Our target is an exported phage protein from Burkholderia. The site we are looking at is assembled from strands, loops and a short helical stretch, and it mixes hydrophobic side chains with charged ones.

Here is the target sequence: MKKLVLLAMLVSGAASAQDAYVMFKGSPTTESVSADRYIYVLFKNKPCKLPIADAPYMHKAAIFNTANPDIGCWGKTLDASNAEVLIIGPYGHKSTAALTEFYSATLDKDGTGHITGRAMSFDEYLSNIKKSQHRSD

And here is our starting design, a 73-residue minibinder: SAEKLLAMLDDDSDDDIYLYVRMAARQLYARYEETGDREALETLRYLVENAQEFKGNRGKFAEVRRRFPRRGQ

Nothing here is measured: both the structures and the effects on binding are computed predictions.

The binder meets the target mainly through its second helix, with additional contacts from helix 4 and a loop. We compare each mutant with the reference, the best design so far, and a mutation carries forward only if it improves on that reference.

Let's begin with p.Ala24Tyr, in helix 2, where the alanine rests against target Pro69. The mutation is predicted to stabilize the complex, so this becomes the reference. Tyrosine also lies on Pro69, and an aromatic ring plausibly covers a proline better than a methyl group does. But the binder shifts too: its Asp12 and Leu19 reach target Lys109 and its Tyr20 meets target Ala62, while its Leu28 and Arg31 give up contacts. The benefit may therefore be more than local.

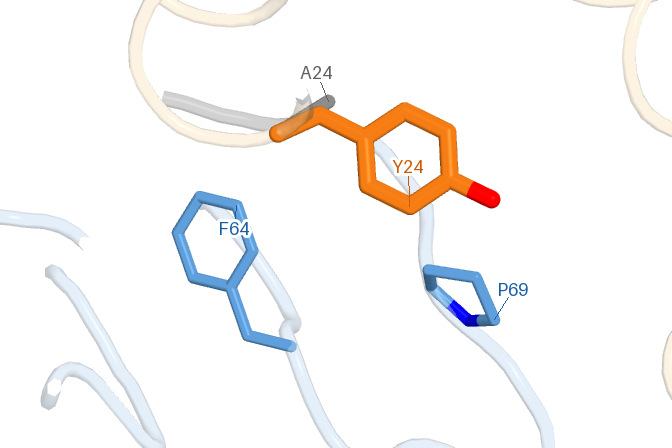
Here p.Ala24Tyr appears beside target Phe64 and Pro69, with the old side chain gray, the new one orange and target residues blue. Here and below, any dashes link polar atoms that lie close in one sampled model; the text goes by what most predictions agree on, which may be fewer bonds.

In the same helix, p.Arg22Lys replaces an arginine that leans on target Asp110. Predicted binding is improved, and we keep the lysine alongside Tyr24. It donates a hydrogen bond to the backbone of target Lys109, against which binder Asp12 now packs in place of Leu19. Since the charge is the same, the shorter side chain probably just fits this backbone better.

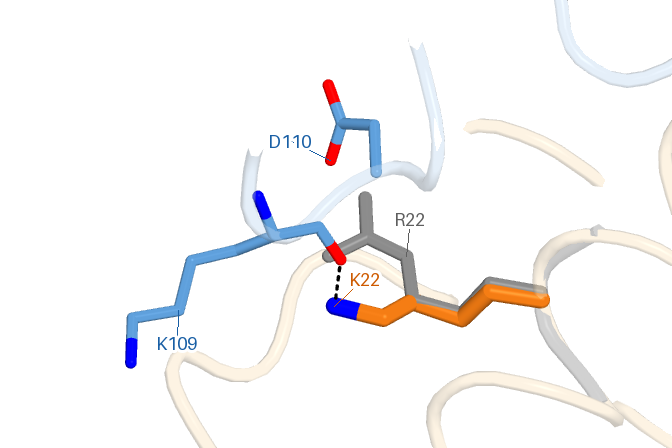
We see p.Arg22Lys with target Lys109 and Asp110.

One turn along, p.Arg26Ala removes an arginine that touches target Ala35 and Asp36 and forms a salt bridge with Asp110. This is predicted to diminish binding. Alanine still reaches Ala35 and Asp36, so the likely cost is the missing positive charge in an acidic neighborhood.

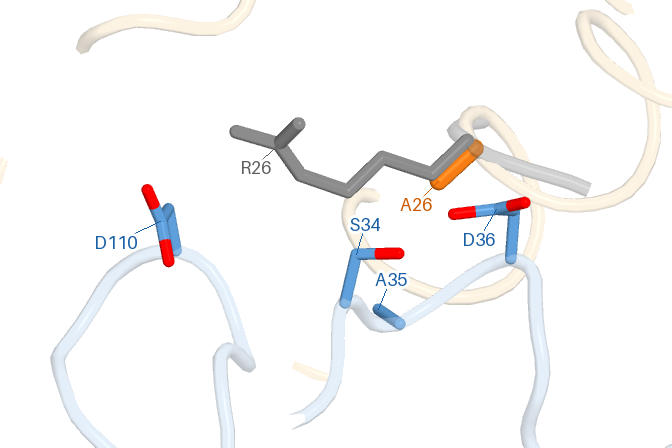
Target Ser34, Ala35, Asp36 and Asp110 surround p.Arg26Ala.

Now consider p.Leu19Tyr, at a helix 2 leucine that sits against target Phe43. Predicted binding is sharply reduced. The binder can no longer be placed reliably, so we have no new contacts to read. Perhaps a space that suits leucine cannot take a longer, rigid ring with a polar tip.

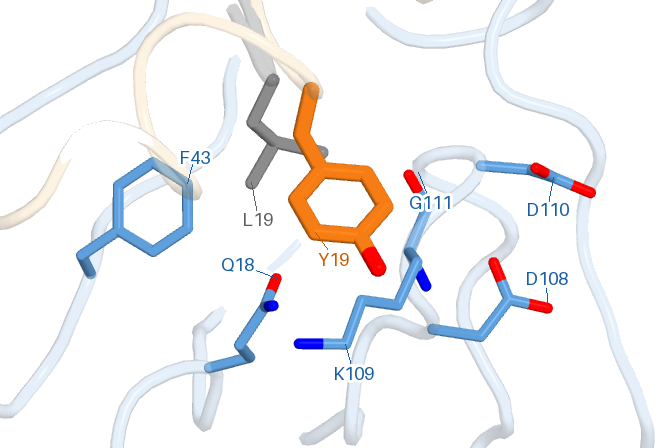
The p.Leu19Tyr mutant is overlaid on the reference pose, near target Phe43, Lys109 and Asp110.

With p.Met23Val we move to the middle of the helix, where methionine nestles among target Ala35, Tyr38, Phe64 and Gly111. The mutation is predicted to destabilize the complex severely, and no trustworthy arrangement emerges. Valine is probably too short to fill this pocket, and its branching near the backbone is also less favorable in a helix.

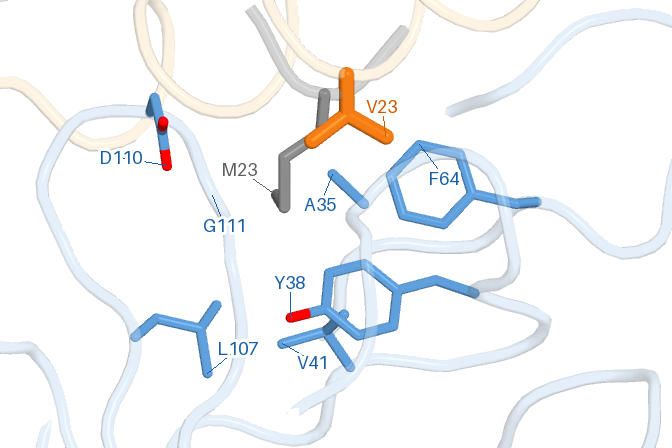
This view places p.Met23Val among target residues including Ala35, Tyr38, Phe64 and Gly111.

At the binder's C-terminus, p.Gln73Thr changes a residue with no persistent contact with the target. Predicted binding is essentially unchanged, and the reference keeps its glutamine. Threonine finds no lasting partner either, as we might expect away from the interface.

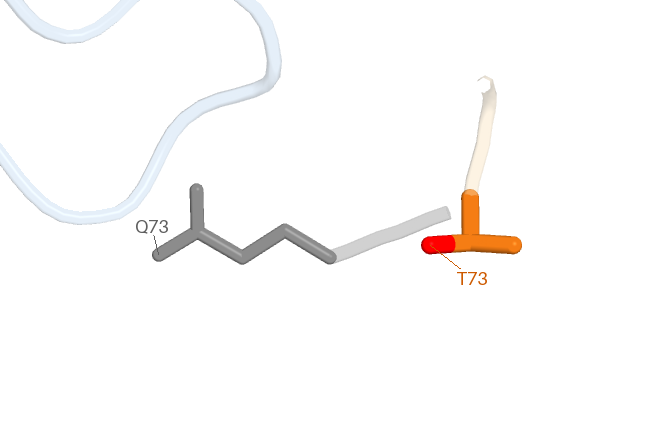
For p.Gln73Thr, the reference is overlaid on the mutant's pose, with no target residue close enough to draw.

Back in helix 2, p.Ile17Gly takes away a side chain that touches target Ile71. This is predicted to diminish binding greatly. Glycine makes no stable contact, and the salt bridge between binder Arg58 and target Asp70 disappears too. Lost hydrophobic packing could explain this, as could glycine's tendency to loosen a helix.

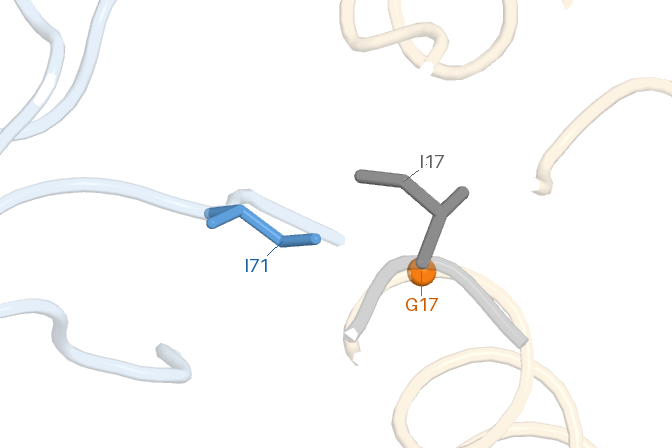
Target Ile71 is drawn beside p.Ile17Gly.

What about p.Ile17Ser, which swaps that same partner of target Ile71 for a small polar residue? Again, predicted binding is strongly reduced. Serine does not hold on to the target, and binder Asp16, Tyr20 and Arg58 lose interactions, although binder Arg70 picks up target Asn68. Together, these mutants suggest that the issue goes beyond glycine's flexibility: isoleucine's bulk seems to keep this region seated.

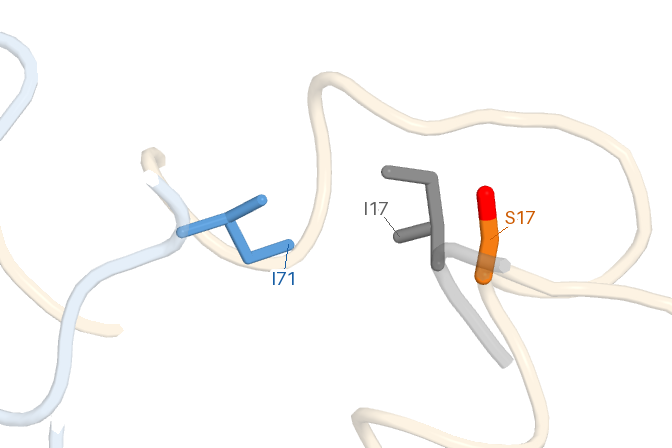
Here is p.Ile17Ser next to target Ile71.

The mutation p.Met23Tyr returns us to the methionine enclosed by target Ala35, Tyr38, Phe64 and Gly111. It is predicted to destabilize the complex greatly, leaving the binder's placement uncertain. With both a smaller and a bulkier residue faring poorly, the pocket appears to prefer methionine's slender, flexible shape.

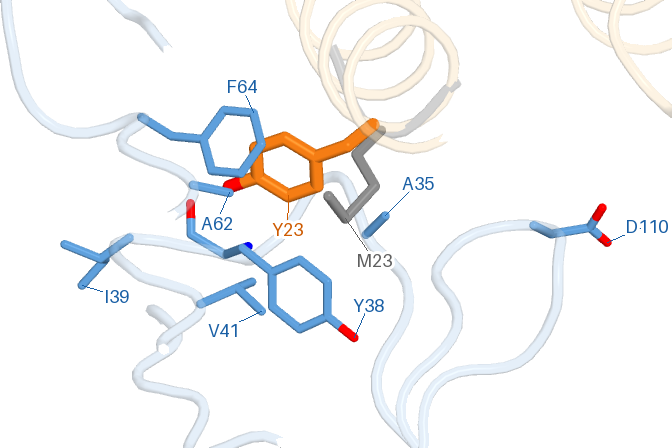
Laid onto the reference pose, p.Met23Tyr appears with target Ala35, Tyr38, Val41 and Phe64.

Next comes p.Gln27Tyr. This helix 2 glutamine hydrogen-bonds to the backbone of target Ala35, Asp36 and Tyr38, and lies against Asp36 and Phe64. Predicted binding is much reduced. Tyrosine only grazes Asp36 and Phe64, and the hydrogen bonds are gone. Elsewhere, binder Lys22 gains a salt bridge to target Asp110, while binder Arg65 loses its bridge to target Asp70. Presumably the large ring cannot put a polar group where the backbone needs it.

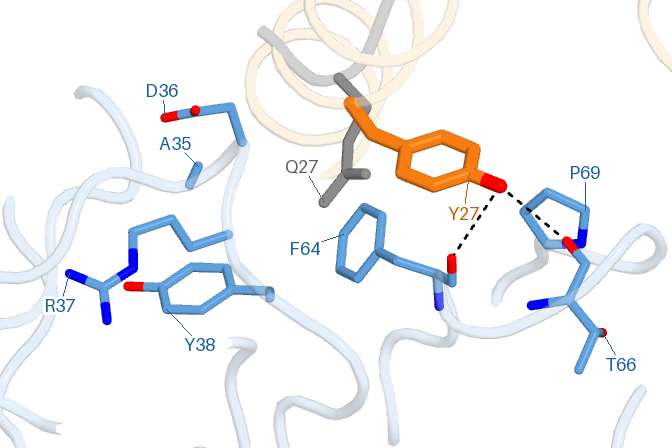
We see p.Gln27Tyr with target Ala35, Asp36, Tyr38 and Phe64.

Over in helix 4, p.Arg65Leu replaces an arginine that packs against target Asn68 and Asp70, with a hydrogen bond to the former and a salt bridge to the latter. Predicted binding is about the same, so arginine stays. Leucine retains only the packing on Asp70. Those polar interactions may add little, as often happens when water competes for them.

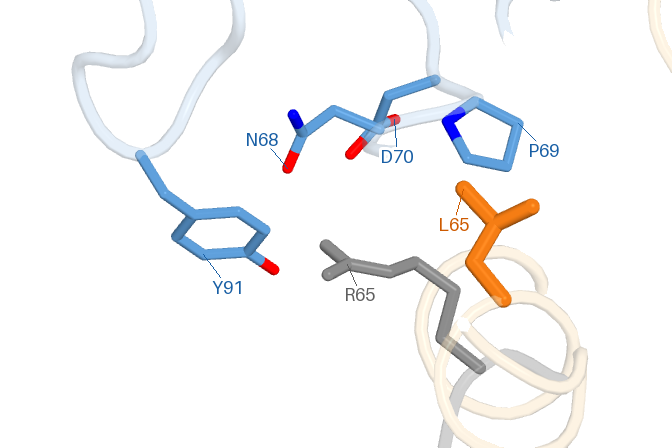
Target Asn68, Pro69, Asp70 and Tyr91 frame p.Arg65Leu.

Also in helix 4, p.Arg58Lys alters another arginine paired with target Asp70. This mutation is predicted to destabilize the complex. Lysine keeps the charge but makes no lasting contact, and a new hydrogen bond from binder Tyr20 to the backbone of target Pro69 does not compensate. The salt bridge seems to need arginine's reach.

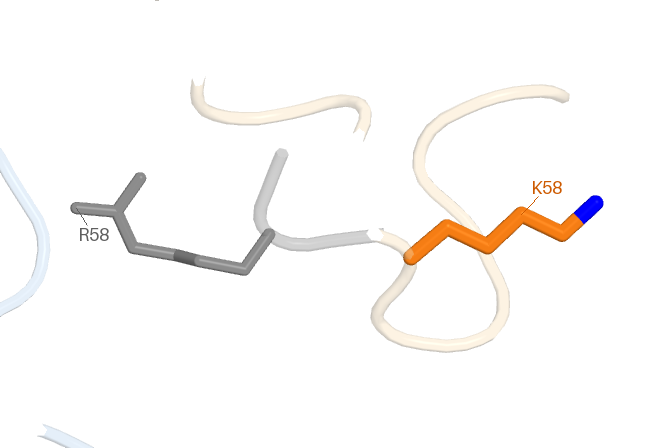
For p.Arg58Lys, the reference is superimposed on the mutant's pose, with no target residue near enough to show.

With p.Gln27His we revisit the glutamine that bonds to the backbone of target Ala35, Asp36 and Tyr38. Predicted binding is practically unchanged, and the reference stands. Histidine keeps the hydrogen bonds to Asp36 and Tyr38 and packs against both, as well as Phe64. So a ring is apparently acceptable here if it is compact and can still bond to the backbone.

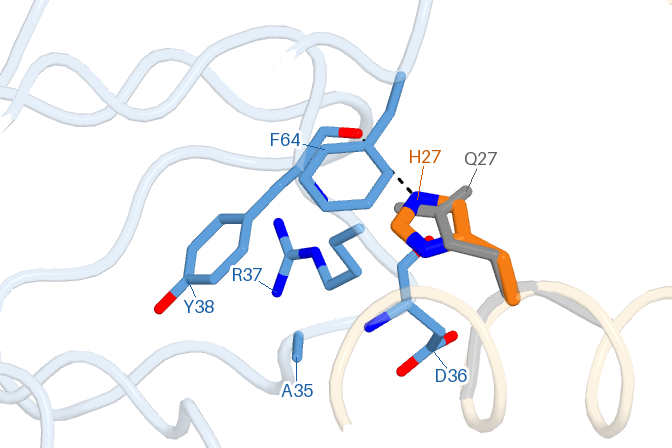
This close-up shows p.Gln27His with target Ala35, Asp36, Arg37, Tyr38 and Phe64.

Now take p.Arg26Phe, at the arginine that touches target Ala35 and Asp36 and pairs with Asp110. It is predicted to diminish binding sharply. The ring contacts the same residues, and binder Tyr20 even gains interactions with target Pro69, but the salt bridge is lost. Alanine simply removes the charge; phenylalanine also puts a bulky nonpolar group against carboxylates, which may explain the larger penalty.

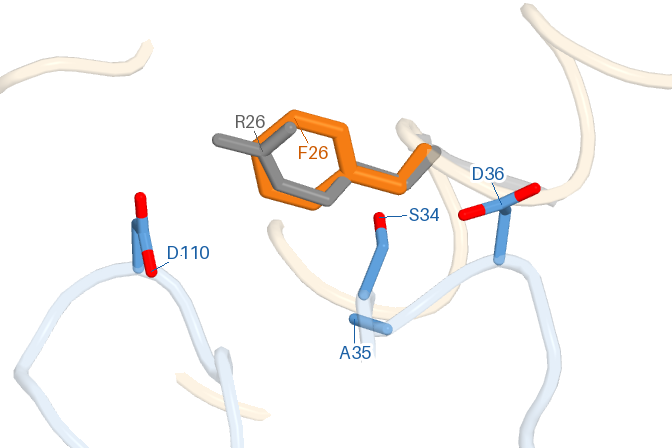
Here p.Arg26Phe sits by target Ser34, Ala35, Asp36 and Asp110.

The mutation p.Tyr20Thr changes a helix 2 tyrosine that lies across target Ala62, Phe64, Asp70 and Ile71 and hydrogen-bonds to the backbone of Ile63 and Asp70. Predicted binding is reduced. Threonine reaches only Ile71. Binder Asp14 and Leu19 gain contacts, but binder Asp16 and Arg58 lose salt bridges to target Lys46 and Asp70, respectively. The cost could come from losing the ring, its hydrogen bonds, or both.

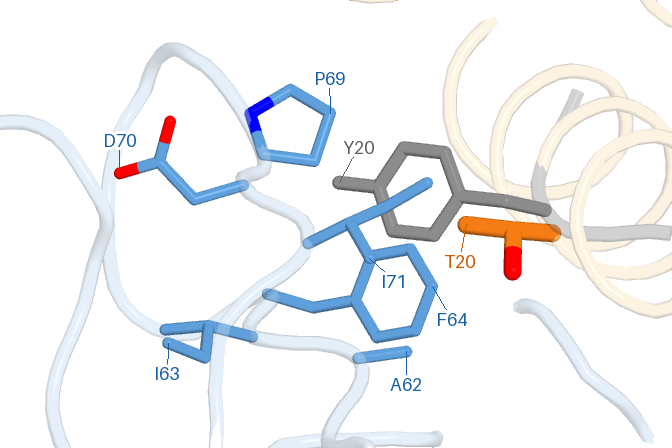
We see p.Tyr20Thr against target Ala62, Ile63, Phe64, Pro69, Asp70 and Ile71.

At the same position, p.Tyr20Phe removes just the hydroxyl from the tyrosine that bonds to target Ile63 and Asp70. This is predicted to boost binding, and the mutant becomes the reference. Phenylalanine keeps the ring's packing and adds target Pro69. Set beside threonine, it suggests that the ring is what matters, and that the hydroxyl's bonds may not repay the cost of taking it out of water.

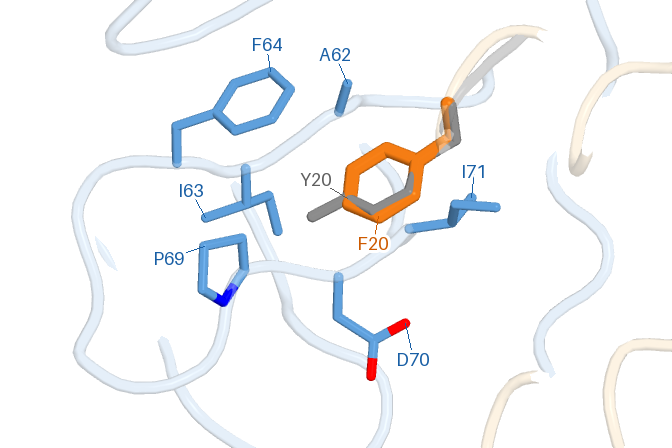
Target Ala62, Ile63, Phe64, Pro69, Asp70 and Ile71 surround p.Tyr20Phe.

In the loop before helix 2, p.Asp12Pro replaces an aspartate that rests on target Lys109. The mutation is predicted to destabilize the complex severely, and we get no dependable picture of the bound state. Proline may force the loop into an unsuitable shape, and it also removes a negative charge beside a lysine.

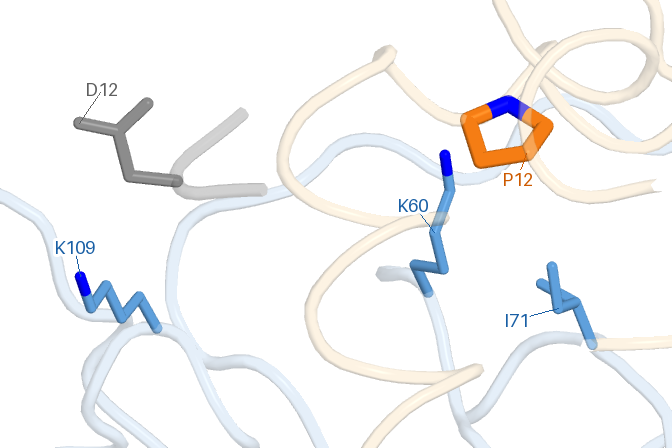
The p.Asp12Pro mutant is placed on the reference pose, with target Lys60, Ile71 and Lys109.

Nearby in that loop, p.Asp14Ile changes an aspartate with no consistent target partner. Predicted binding is greatly reduced. Isoleucine has no partner either, yet the binder shifts, separating its Arg58 from target Asp70 and its Arg65 from target Tyr91. Contacts at the mutated position do not explain this; possibly the aspartate helps organize the entry into helix 2.

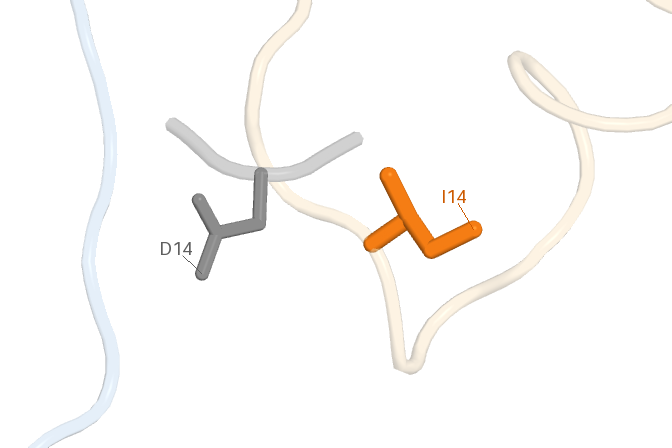
For p.Asp14Ile, the reference is laid over the mutant's pose, with no target residue within drawing range.

The best design of the series therefore carries p.Arg22Lys + p.Ala24Tyr + p.Tyr20Phe. Its predicted binding is greatly improved over the start, and its interface is modelled with confidence.

Here is its sequence: SAEKLLAMLDDDSDDDIYLFVKMYARQLYARYEETGDREALETLRYLVENAQEFKGNRGKFAEVRRRFPRRGQ

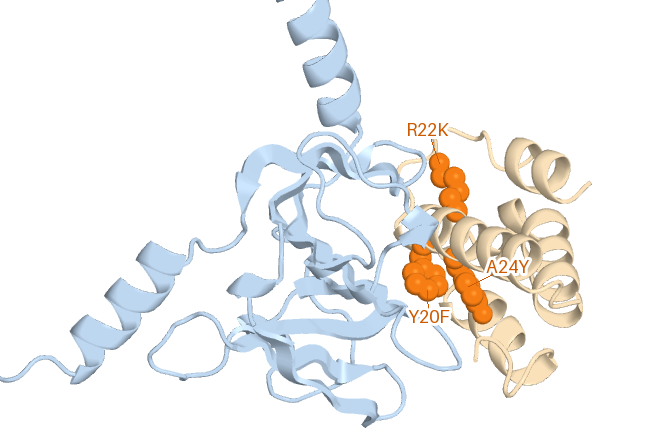
The whole final complex has the target in pale blue and the binder in pale orange, with side chains that differ from the start as orange spheres.

So what does this target want from a binder? The predictions favor a helix with a closely fitted hydrophobic face: Ile17 on target Ile71, Leu19 on target Phe43, and a flexible Met23 in the pocket by target Tyr38 and Phe64. They favor aromatic rings around target Pro69, with phenylalanine at binder position 20 and tyrosine at 24.

Around that core, they favor polar groups of the proper length. Binder position 27 takes glutamine or histidine to bond with the target backbone, and position 22 prefers lysine, which reaches the backbone of target Lys109. Binder Arg58 reaches target Asp70, and binder Arg26 suits the acidic patch by target Asp36, although its salt bridge to Asp110 is absent from the final model. Binder Asp16 pairs with target Lys46 and Lys60, but no mutant tests it, while binder positions 65 and 73 tolerate the changes tried.

As for what to avoid in the binder, the predictions argue against shrinking positions 17, 20 or 23, putting tyrosine at 19, 23 or 27, and making 26 nonpolar. They also favor keeping the loop aspartates at 12 and 14, even though the latter has no lasting contact with the target.